The target is a pyridoxamine 5'-phosphate oxidase N-terminal domain-containing protein from Halobacteria.

Target sequence: MEGSESNSESRGKQADDQLPGSDGEHEIQAELGTEERARRFYDSAMKESLTERMQSFIDDRIMFFLSTADGDGETDCSPRFGPKGFVNVLDEDRIAYPEYRGNGVQASLGNMRENPQATLLFVDWWETTVGLHVNGAVTLREDLPEAVDLTDVDKTKVWVELDVEEAYIHCAKHVPQLAIEEFSPPWGTDDMEAKKAGYFVDSESEPERATTE

Starting antibody Fv, with VH and VL each numbered sequentially: VH: EVQLQESGPSLVKPSQTLSLTCSVTGDSSTNPSISWIRKFPGNKLEYMGYITNRGSTEYHPSLKSRISITRDTSKNQYYLQLNSVTTEDTATYYCARRKLYYWGQGTSVTVSS VL: DIVLTQSPATLSVTPGDSVSLSCRASQSIQAQLHWYQQKSHESPRLLIKYATQSVSGIPSRFSGSGSGTDFTLSINSVETEDFGMYFCQQRYDYIYTFGGGTKLEIK

Here is the predicted structure of the unmutated complex.
């Protein structure tokens, strides 16, 4: 129900500064009466580029969750781990990390080919318990001279370069503080994956073909 | 809101150095990456190069021998120098930020005797 | 250099017509193409990003399609304010290139 004169005037008067976020989230905000709180978040916390603090935060991260969707909008979410700084900050608008062709499934790369958008959700589980959402458009590159591969254990890789469209804090109240018990897997290889590939498969149906990675 | 404003001479003689300034205002915490673009008579656009917020530069190969893009972060100013200009460098020069999403007003430069 | 070829060079139309502007890349650039509008005495304005994505503040009559090498900007029901130059720009390479432009003018 849109009879509201203020909504029409606001939208027309602020043509260059329309609200971030989807139409759907704006509809929910209207239904729940949270529009003013949401606007304050958009104005202060949501950025179109990485601030220097966000860039430093990314420089120090050893993990993120990758969210992708295929051409039909069907989603996937996968964690990525690497040595500190494995996600390269190229400038305030560009970050990049390497993907490897290890297990052959390639779901995230396939999704990004069909729908070149992604989110990287960085989390510091250990000190600050802050998370950082970085959303944007992706380009898949075989070569990216500006970037450094700190996980150089597999030569067959694709760089995922993300052009930042928006970045914002993930609320710290909901991130538990953790301690690392063990963190030694070889980054950029499939060895750990092969060892546990059948974890959820019934033992009677488990095929044991050691294929290449 | 961040705004970009180009400034510099409107007339430069051949063989001289063209020097332009891009002033960035409206956000005290911003050190954006800045690109330089020019538009020739006849509406042809050419991307000249950029300087990142971390100070790295890349230049169009055809200009690499005579272009320099620098910055002074304390003044929030970015500089374009183009050496040994000819009449073919007559153009409107723009600075832009955020992947060319936002452009300055442009400044017209004529190279003639 | 990645060459972008825009066609037609000039397109004369009456307000209310729907039009399509073409941009062809000399090699695949995936979805890494932006469309800009530039009116007389103004700076370029971003219309469409990444070939198909809408830009906040741009009328919905503007839309983009294509990927790889062939790209189209569509304007549904041209308005008098839409007349001017239109440029495509690729960002696949480190050094961006632009198409030669299409002039949209009143018939």
């Amino acid at each position: 129900m849109e009879g509201s004169e203020s909504n029409s005037e606001s939208r027309g008067k602020q043509a260059d500064d329309q609200l971030p976020g989807s139409d759907g989230e704006h509809e929910i905000q209207a239904e729940l009466g949270t529009e003013e709180r949401a606007r304050r978040f958009y104005d202060s916390a949501m950025k179109e580029s990485l601030t220097e603090r966000m860039q430093s935060f990314i420089d120090d991260r050893i993990m993120f969750f990758l969210s992708t969707a295929d051409g039909d909008g069907e989603t996937d979410c996968s964690p990525r781990f690497g040595p500190k700084g494995f996600v390269n900050v190229l400038d305030e608008d560009r970050i990049a990390y390497p993907e490897y062709r290890g297990n052959g499934v390639q779901a995230s790369l396939g999704n990004m080919r069909e729908n070149p958008q992604a989110t990287l959700l960085f989390v510091d589980w250990w000190e600050t318990t802050v998370g950082l959402h970085v959303n944007g458009a992706v380009t898949l590159r075989e070569d990216l001279p500006e970037a450094v591969d700190l996980t150089d254990v597999d030569k067959t890789k694709v760089w995922v370069e993300l052009d930042v469209e928006e970045a914002y804090i993930h609320c710290a109240k909901h991130v538990p503080q953790l301690a690392i018990e063990e963190f030694s897997p070889p980054w950029g290889t499939d060895d750990m994956e092969a060892k546990k590939a059948g974890y959820f498969v019934d033992s009677e149906s488990e095929p044991e073909r050691a294929t290449t990675e | 809101e961040v705004q970009l404003q180009e400034s510099g001479p409107s007339l430069v003689k051949p063989s001289q150095t063209l020097s332009l300034t891009c002033s960035v205002t409206g956000d005290s915490s911003t050190n954006p990456s800045i690109s330089w673009i020019r538009k020739f008579p006849g509406n042809k656009l050419e991307y000249m190069g950029y300087i990142t917020n971390r100070g790295s530069t890349e230049y169009h190969p055809s200009l690499k021998s005579r272009i320099s893009i620098t910055r002074d972060t304390s003044k929030n100013q970015y500089y374009l120098q183009l050496n040994s200009v000819t009449t073919e460098d007559t153009a409107t020069y723009y600075c832009a930020r955020r992947k060319l999403y936002y452009w300055g007003q442009g400044t017209s430069v004529t190279v003639s005797s | 250099d990645i060459v972008l070829t825009q066609s037609p060079a000039t397109l004369s139309v009456t307000p209310g017509d729907s039009v399509s502007l073409s941009c062809r890349a000399s090699q695949s650039i995936q979805a890494q193409l932006h469309w800009y509008q530039q009116k007389s005495h103004e700076s370029p304005r971003l219309l469409i990003k990444y070939a198909t994505q809408s830009v906040s503040g741009i009328p919905s009559r503007f839309s983009g399609s294509g990927s790889g090498t062939d790209f189209t900007l569509s304007i549904n029901s041209v308005e008098t304010e839409d007349f001017g130059m239109y440029f495509c720009q690729q960002r696949y390479d480190y050094i961006y290139t632009f198409g030669g432009g299409t002039k949209l003018e009143i018939k």

Every structure and every verdict on binding here comes from computation, not measurement.

## Mutant 1

Is VH Lys99Tyr + VL Gln30Asn + VL Gln32Tyr predicted to make the starting design a weaker binder? Yes, weaker, so the start remains the incumbent.

VH Lys99 rested against target Asp93. Tyrosine adds hydrogen bonds to target Asp91 and Arg94 but removes a positive charge from an acidic patch. The shorter VL Asn30 loses the bond to the backbone of target Leu140, and VL Tyr32 loses the one to target Thr139. The pose shifts, and VH Arg98 gives up its salt bridge to target Glu165. These losses may outweigh the new bonds.

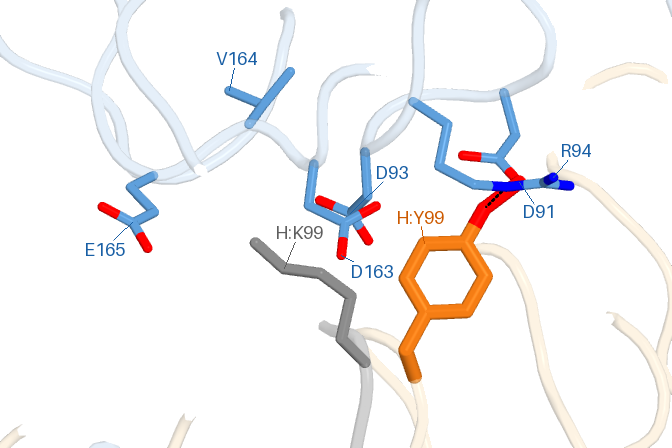
VH Lys99Tyr near target Asp91, Asp93 and Arg94, with the old side chain gray, the new one orange and target residues blue. These views use one predicted model apiece and draw its polar contacts as dashes; a bond that most other predictions lack is treated as absent in the text.

## Mutant 2

How is the computed favourability of binding affected by VH Arg98Tyr + VH Lys99Asn + VL Tyr92Trp? It drops sharply.

The mutant cannot be placed reliably, so only the old contacts offer clues. VH Arg98 formed salt bridges with target Glu48 and Glu165, and VH Lys99 lay against target Asp93. Neutralising both probably spoils the charge match, though the larger VL Trp92 could also crowd target Thr139.

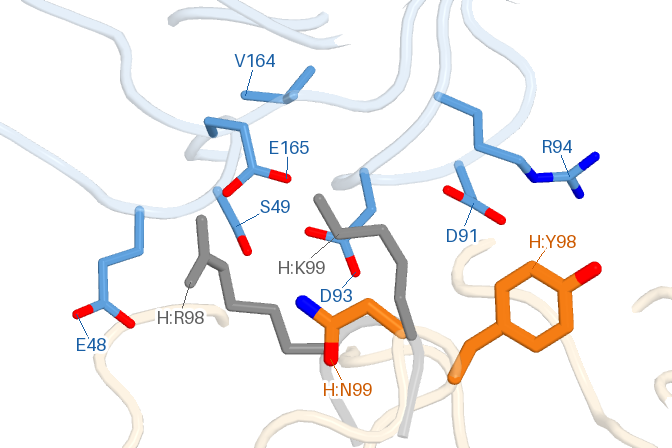
VH Arg98Tyr + VH Lys99Asn, laid onto the incumbent's pose, near target Glu48, Asp93 and Glu165.

## Mutant 3

Is the VL Gln32Leu + VL Tyr50Phe + VL Tyr94Leu mutant expected to hold the target more tightly? Seemingly not; its grip stays similar.

VL Leu32 and VL Phe50 cannot make their predecessors' side-chain hydrogen bonds, but they keep the packing against target Thr139 and against target Ala137 and Asp163, respectively. VL Leu94 trades target Leu144 and Pro145 for Glu146. The lost bonds may be worth little, since polar groups must shed water to form them. The incumbent stays.

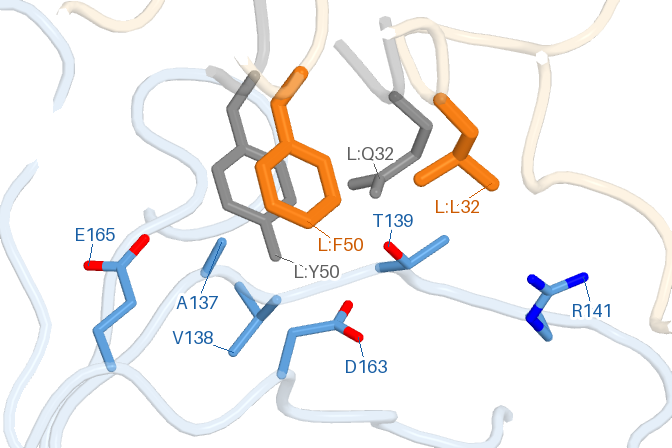
VL Tyr50Phe + VL Gln32Leu beside target Ala137, Thr139 and Asp163.

## Mutant 4

Does VH Glu58Tyr + VL Ala31Phe + VL Tyr92Phe weaken predicted binding? No, it strengthens it, and all three replacements pass into a new incumbent.

VL Ala31 only grazed target Pro116, whereas phenylalanine packs against it, a pairing that suits aromatic rings. VL Phe92 keeps the packing on target Thr139 and the backbone bond to target Arg141, suggesting the hydroxyl is dispensable. VH position 58 makes no lasting contact either way, but shedding a negative charge may help against this acidic target. No replacement can be credited alone.

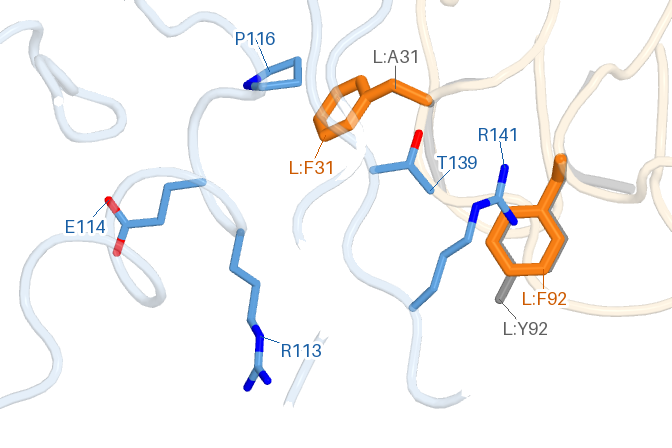
VL Tyr92Phe + VL Ala31Phe near target Pro116, Thr139 and Arg141.

## Mutant 5

What do VH Ser29Leu + VH Ser33Val + VL Arg91Tyr do to the modelled favourability of binding? It goes down.

VH Ser33 hydrogen-bonded to target Glu92 through both side chain and backbone, while valine merely leans on target Asp91. VL Tyr91 gives up arginine's salt bridge to target Asp163. VH position 29 stays peripheral. Taking polar partners away from carboxylates is the likely cost, despite a new salt bridge from VH Arg97 to target Glu92.

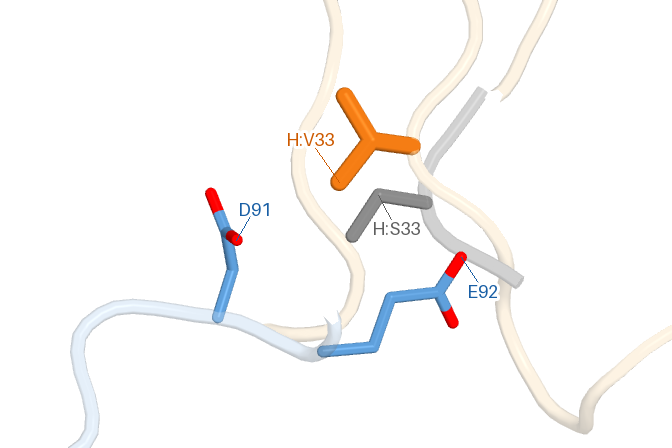
VH Ser33Val beside target Asp91 and Glu92.

## Mutant 6

Does VH Lys99Tyr + VH Tyr102Lys + VL Phe92Ile tighten the predicted grip? Seemingly not; it loosens greatly.

No dependable arrangement emerges. In the incumbent, VH Lys99 pairs with target Glu165, VH Tyr102 hydrogen-bonds to target Glu48, and VL Phe92 lies against target Thr139. Any of these could be the crucial loss, and a lysine elsewhere in the loop evidently does not rescue the combination.

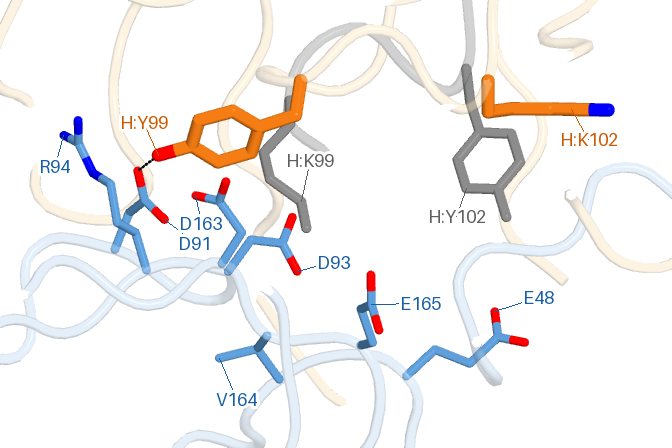
VH Lys99Tyr + VH Tyr102Lys with target Glu48, Asp93 and Glu165.

## Mutant 7

Is VH Thr30Ser + VH Asn53Arg + VL Gln32Tyr expected to give a weaker binder? Yes, much weaker.

The model is too uncertain to show new contacts. VH Thr30 packed on target Thr51, VH Asn53 bonded to target Glu52, Gln55 and the Glu92 backbone, and VL Gln32 bonded to target Thr139. Arginine might seem suited to these acids, but it may be too long for the site. VL Tyr32, also present in mutant 1, is another suspect.

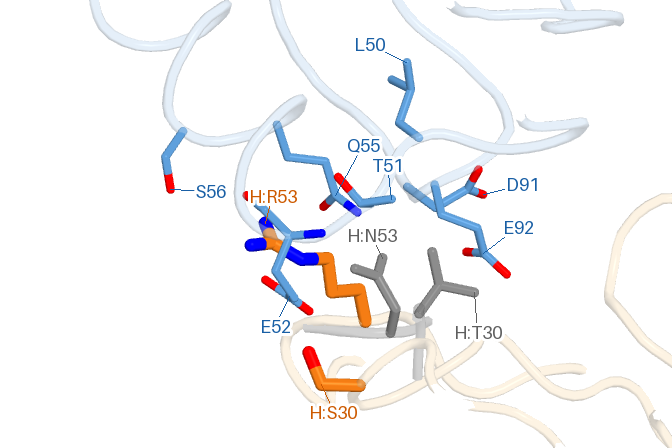
VH Asn53Arg + VH Thr30Ser, laid onto the incumbent's pose, near target Thr51, Glu52, Gln55 and Glu92.

## Mutant 8

How does the computed favourability of binding respond to VH Ile34Lys + VH Thr57Ile? It goes up, and this mutant becomes the incumbent.

Neither position has a stable target contact before or after, so direct contacts do not explain the gain. The pose shifts, however. VH Arg97 now pairs with target Glu48, VH Arg98 pairs with target Asp91, and VH Thr30 bonds to target Ser49, while VH Asn53 lets go of target Gln55. The replacements may act indirectly, through loop shape or overall charge.

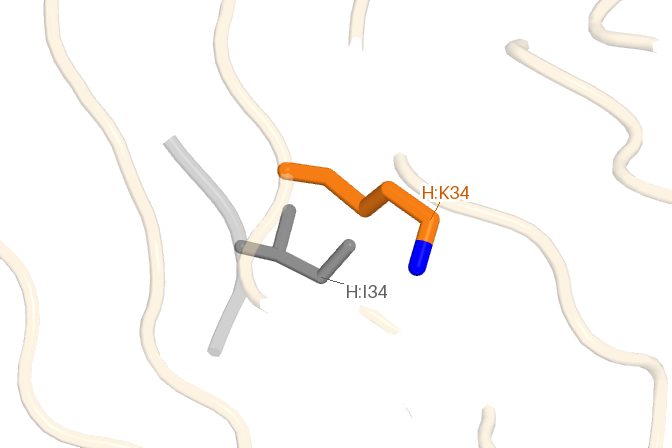
VH Ile34Lys, with no target residue close enough to draw.

## Mutant 9

Does the VH Thr30Asp + VH Asn53Ser + VH Arg54Asn mutant hold on more tightly in the model? Seemingly not; its grip is about the same, and the incumbent stands.

As the pose shifts, VH Asp30 keeps only target Thr51 from threonine's contacts with Ser49, Leu50 and Thr51. VH Asn54 loses arginine's bonds to target Gln55 and the Val89 backbone. VH Ser53, however, adds hydrogen bonds to target Glu92, where asparagine only packed, which may offset the losses.

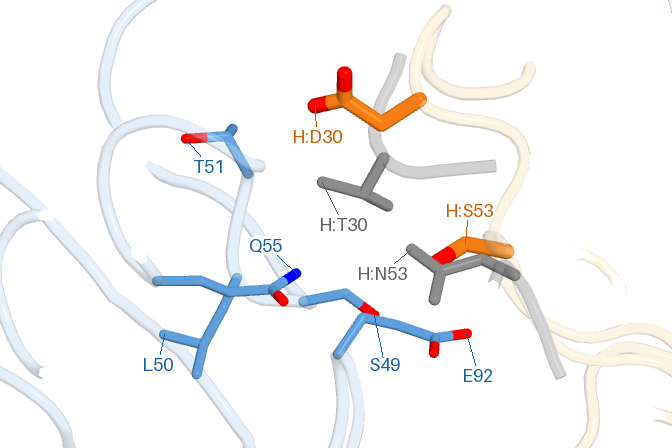
VH Thr30Asp + VH Asn53Ser near target Ser49, Thr51 and Glu92.

## Mutant 10

Do VH Ser29Ala + VL Arg91Lys + VL Tyr94Leu make for a weaker predicted binder? No, binding is essentially unchanged.

VL Lys91 preserves the salt bridge to target Asp163 that tyrosine lost in mutant 5, suggesting that charge is what matters there. VL Leu94 drops tyrosine's bonds to target Glu146 and Glu161, apparently at little cost. VH position 29 still only brushes the target.

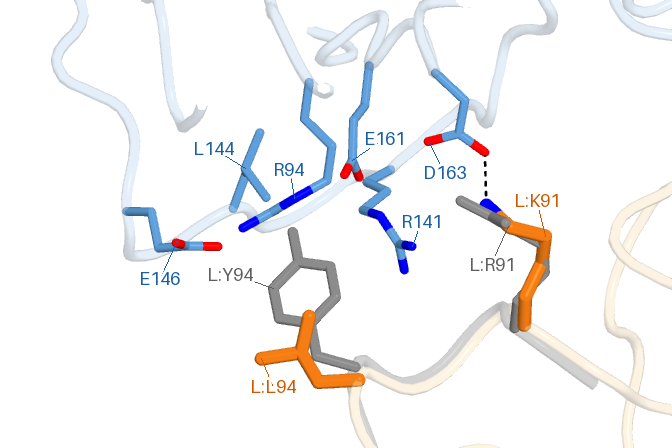
VL Tyr94Leu + VL Arg91Lys near target Glu146, Glu161 and Asp163.

## Mutant 11

How is the modelled favourability of binding affected by VH Thr30Asp + VH Ser56Leu? It hardly moves.

In a shifted pose, VH Asp30 trades the bond to target Ser49 for one to the backbone of target Glu52 and still packs on Thr51. It also sits near the negative charge of target Glu52, so gains and penalties may cancel. VH position 56 engages the target in neither form.

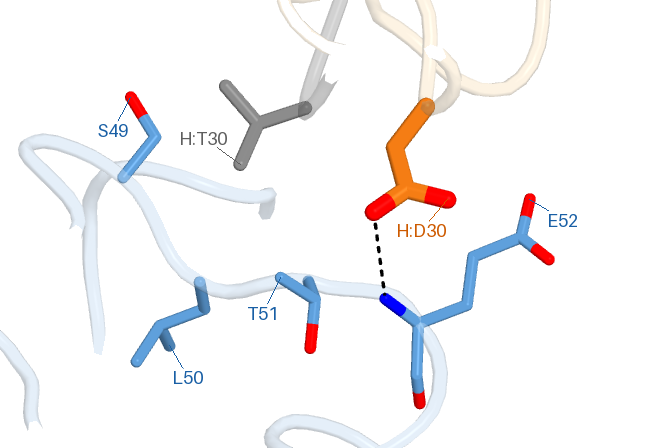
VH Thr30Asp beside target Ser49, Leu50, Thr51 and Glu52.

## Mutant 12

Is a firmer hold predicted for VH Tyr58Arg + VL Ser56Thr + VL Tyr96Met? Seemingly not; the grip stays similar.

VL position 56 exchanges a bond to the backbone of target Asp17 for packing on target Gln18. VH Tyr58 only skimmed target Glu146, and arginine finds no lasting partner. VL position 96 has none before or after. These sites probably contribute little directly.

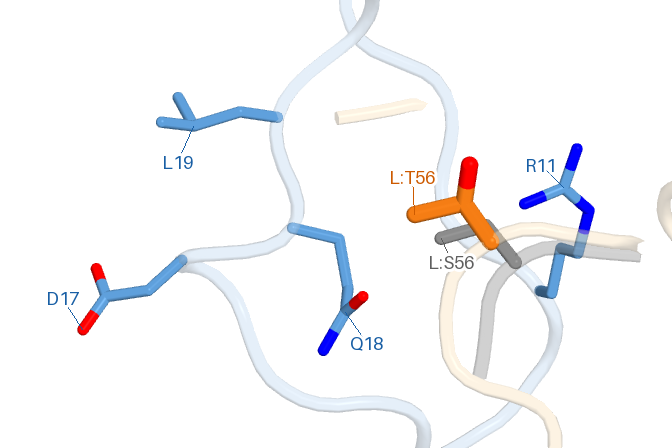
VL Ser56Thr near target Asp17 and Gln18.

## Mutant 13

Does VH Asn53Thr + VH Tyr102Leu make the computed binding weaker? Yes, weaker.

VH Thr53 gains a hydrogen bond to target Glu92, but VH Leu102 cannot replace tyrosine's bond to target Glu48. The pose shifts, breaking the bonds from VH Thr30 to target Ser49 and from VL Tyr94 to target Glu161. Losing the tyrosine is a plausible cause, consistent with mutant 6, though it is never tested alone.

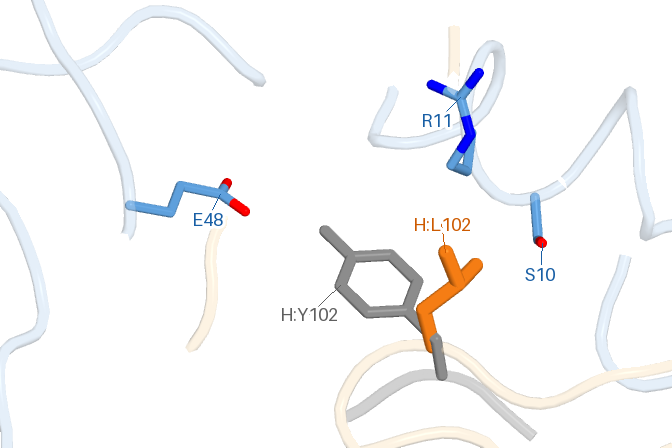
VH Tyr102Leu near target Glu48.

## Mutant 14

What happens to the predicted favourability of binding with VH Thr30Ser + VH Lys99Arg? It falls.

VH Ser30 keeps the bond to target Ser49 but loses the packing along target Ser49, Leu50 and Thr51. VH Arg99 retains lysine's bonds to the backbones of target Glu48 and Val164 and its salt bridge to Asp93, adding one to Glu165, yet no longer packs on Asp93. Poorer packing may outweigh the extra charge pair.

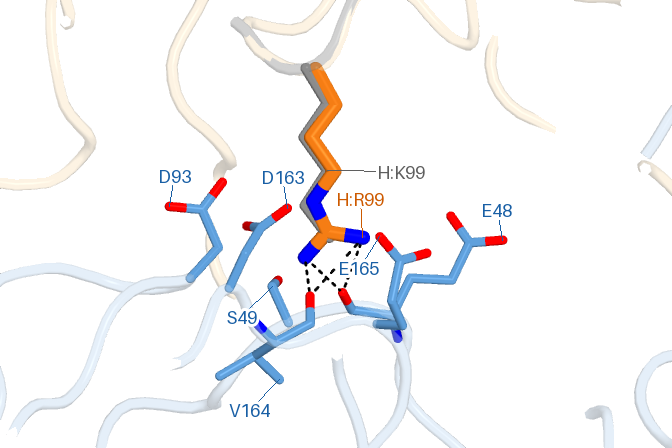
VH Lys99Arg among target Glu48, Asp93, Val164 and Glu165.

## Mutant 15

Is the VL Gln30Leu + VL Phe31Asn mutant expected to cling more tightly? Seemingly not; its grip is far looser.

The complex cannot be modelled with confidence. VL Gln30 bonded to the backbone of target Leu140, which a leucine side chain cannot do. VL Phe31 covered target Glu114 and Pro116, and asparagine offers much less surface. Either loss, or both, could be responsible.

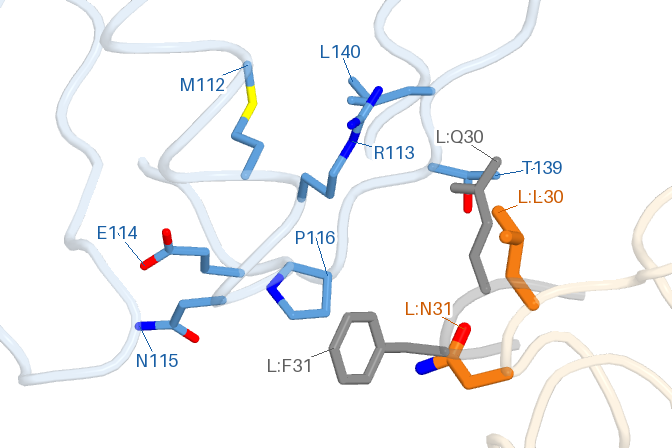
VL Phe31Asn + VL Gln30Leu with target Glu114, Pro116 and Leu140.

## What the predictions favor

The best design is mutant 8, predicted to bind far better than the start. It carries VH Ile34Lys + VH Thr57Ile + VH Glu58Tyr + VL Ala31Phe + VL Tyr92Phe.

Its sequence: VH: EVQLQESGPSLVKPSQTLSLTCSVTGDSSTNPSKSWIRKFPGNKLEYMGYITNRGSIYYHPSLKSRISITRDTSKNQYYLQLNSVTTEDTATYYCARRKLYYWGQGTSVTVSS VL: DIVLTQSPATLSVTPGDSVSLSCRASQSIQFQLHWYQQKSHESPRLLIKYATQSVSGIPSRFSGSGSGTDFTLSINSVETEDFGMYFCQQRFDYIYTFGGGTKLEIK

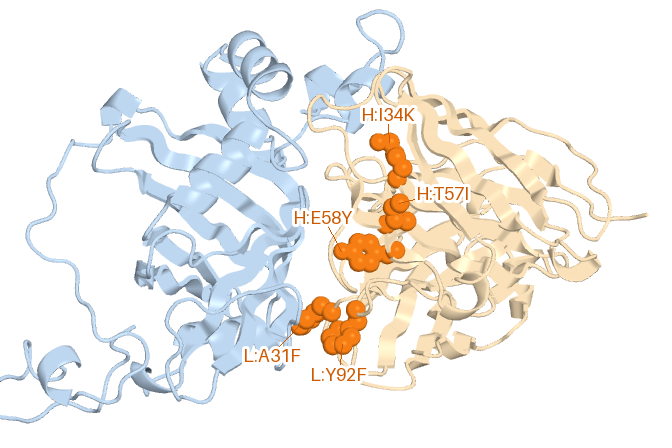
The final complex, with the target pale blue, the binder pale orange and side chains that differ from the start as orange spheres.

Because replacements always come in groups, the lessons for single positions are inferences. Above all, the predictions favor positive charge facing the target's acids: VH Arg97, Arg98 and Lys99 against target Glu48, Asp91 and Asp93, and arginine or lysine at VL 91 against target Asp163. Charge alone may not suffice, since every mutant replacing VH Lys99 fares worse, even with arginine.

Around that core, they favor hydrogen-bond donors: VH Ser33 for target Glu92, VH Tyr102 for target Glu48, and VL Gln30 for the backbone of target Leu140. Phenylalanine suits VL 31, over target Pro116, and VL 92, against target Thr139. VH 30 does well with threonine and tolerates aspartate, both packing on target Thr51, while VL 94 accepts leucine.

They disfavor neutralising the basic residues or removing those donors. Also best avoided are serine at VH 30, arginine at VH 53, tyrosine at VL 32, and tryptophan or isoleucine at VL 92, all of which appear only in mutants predicted to bind more weakly.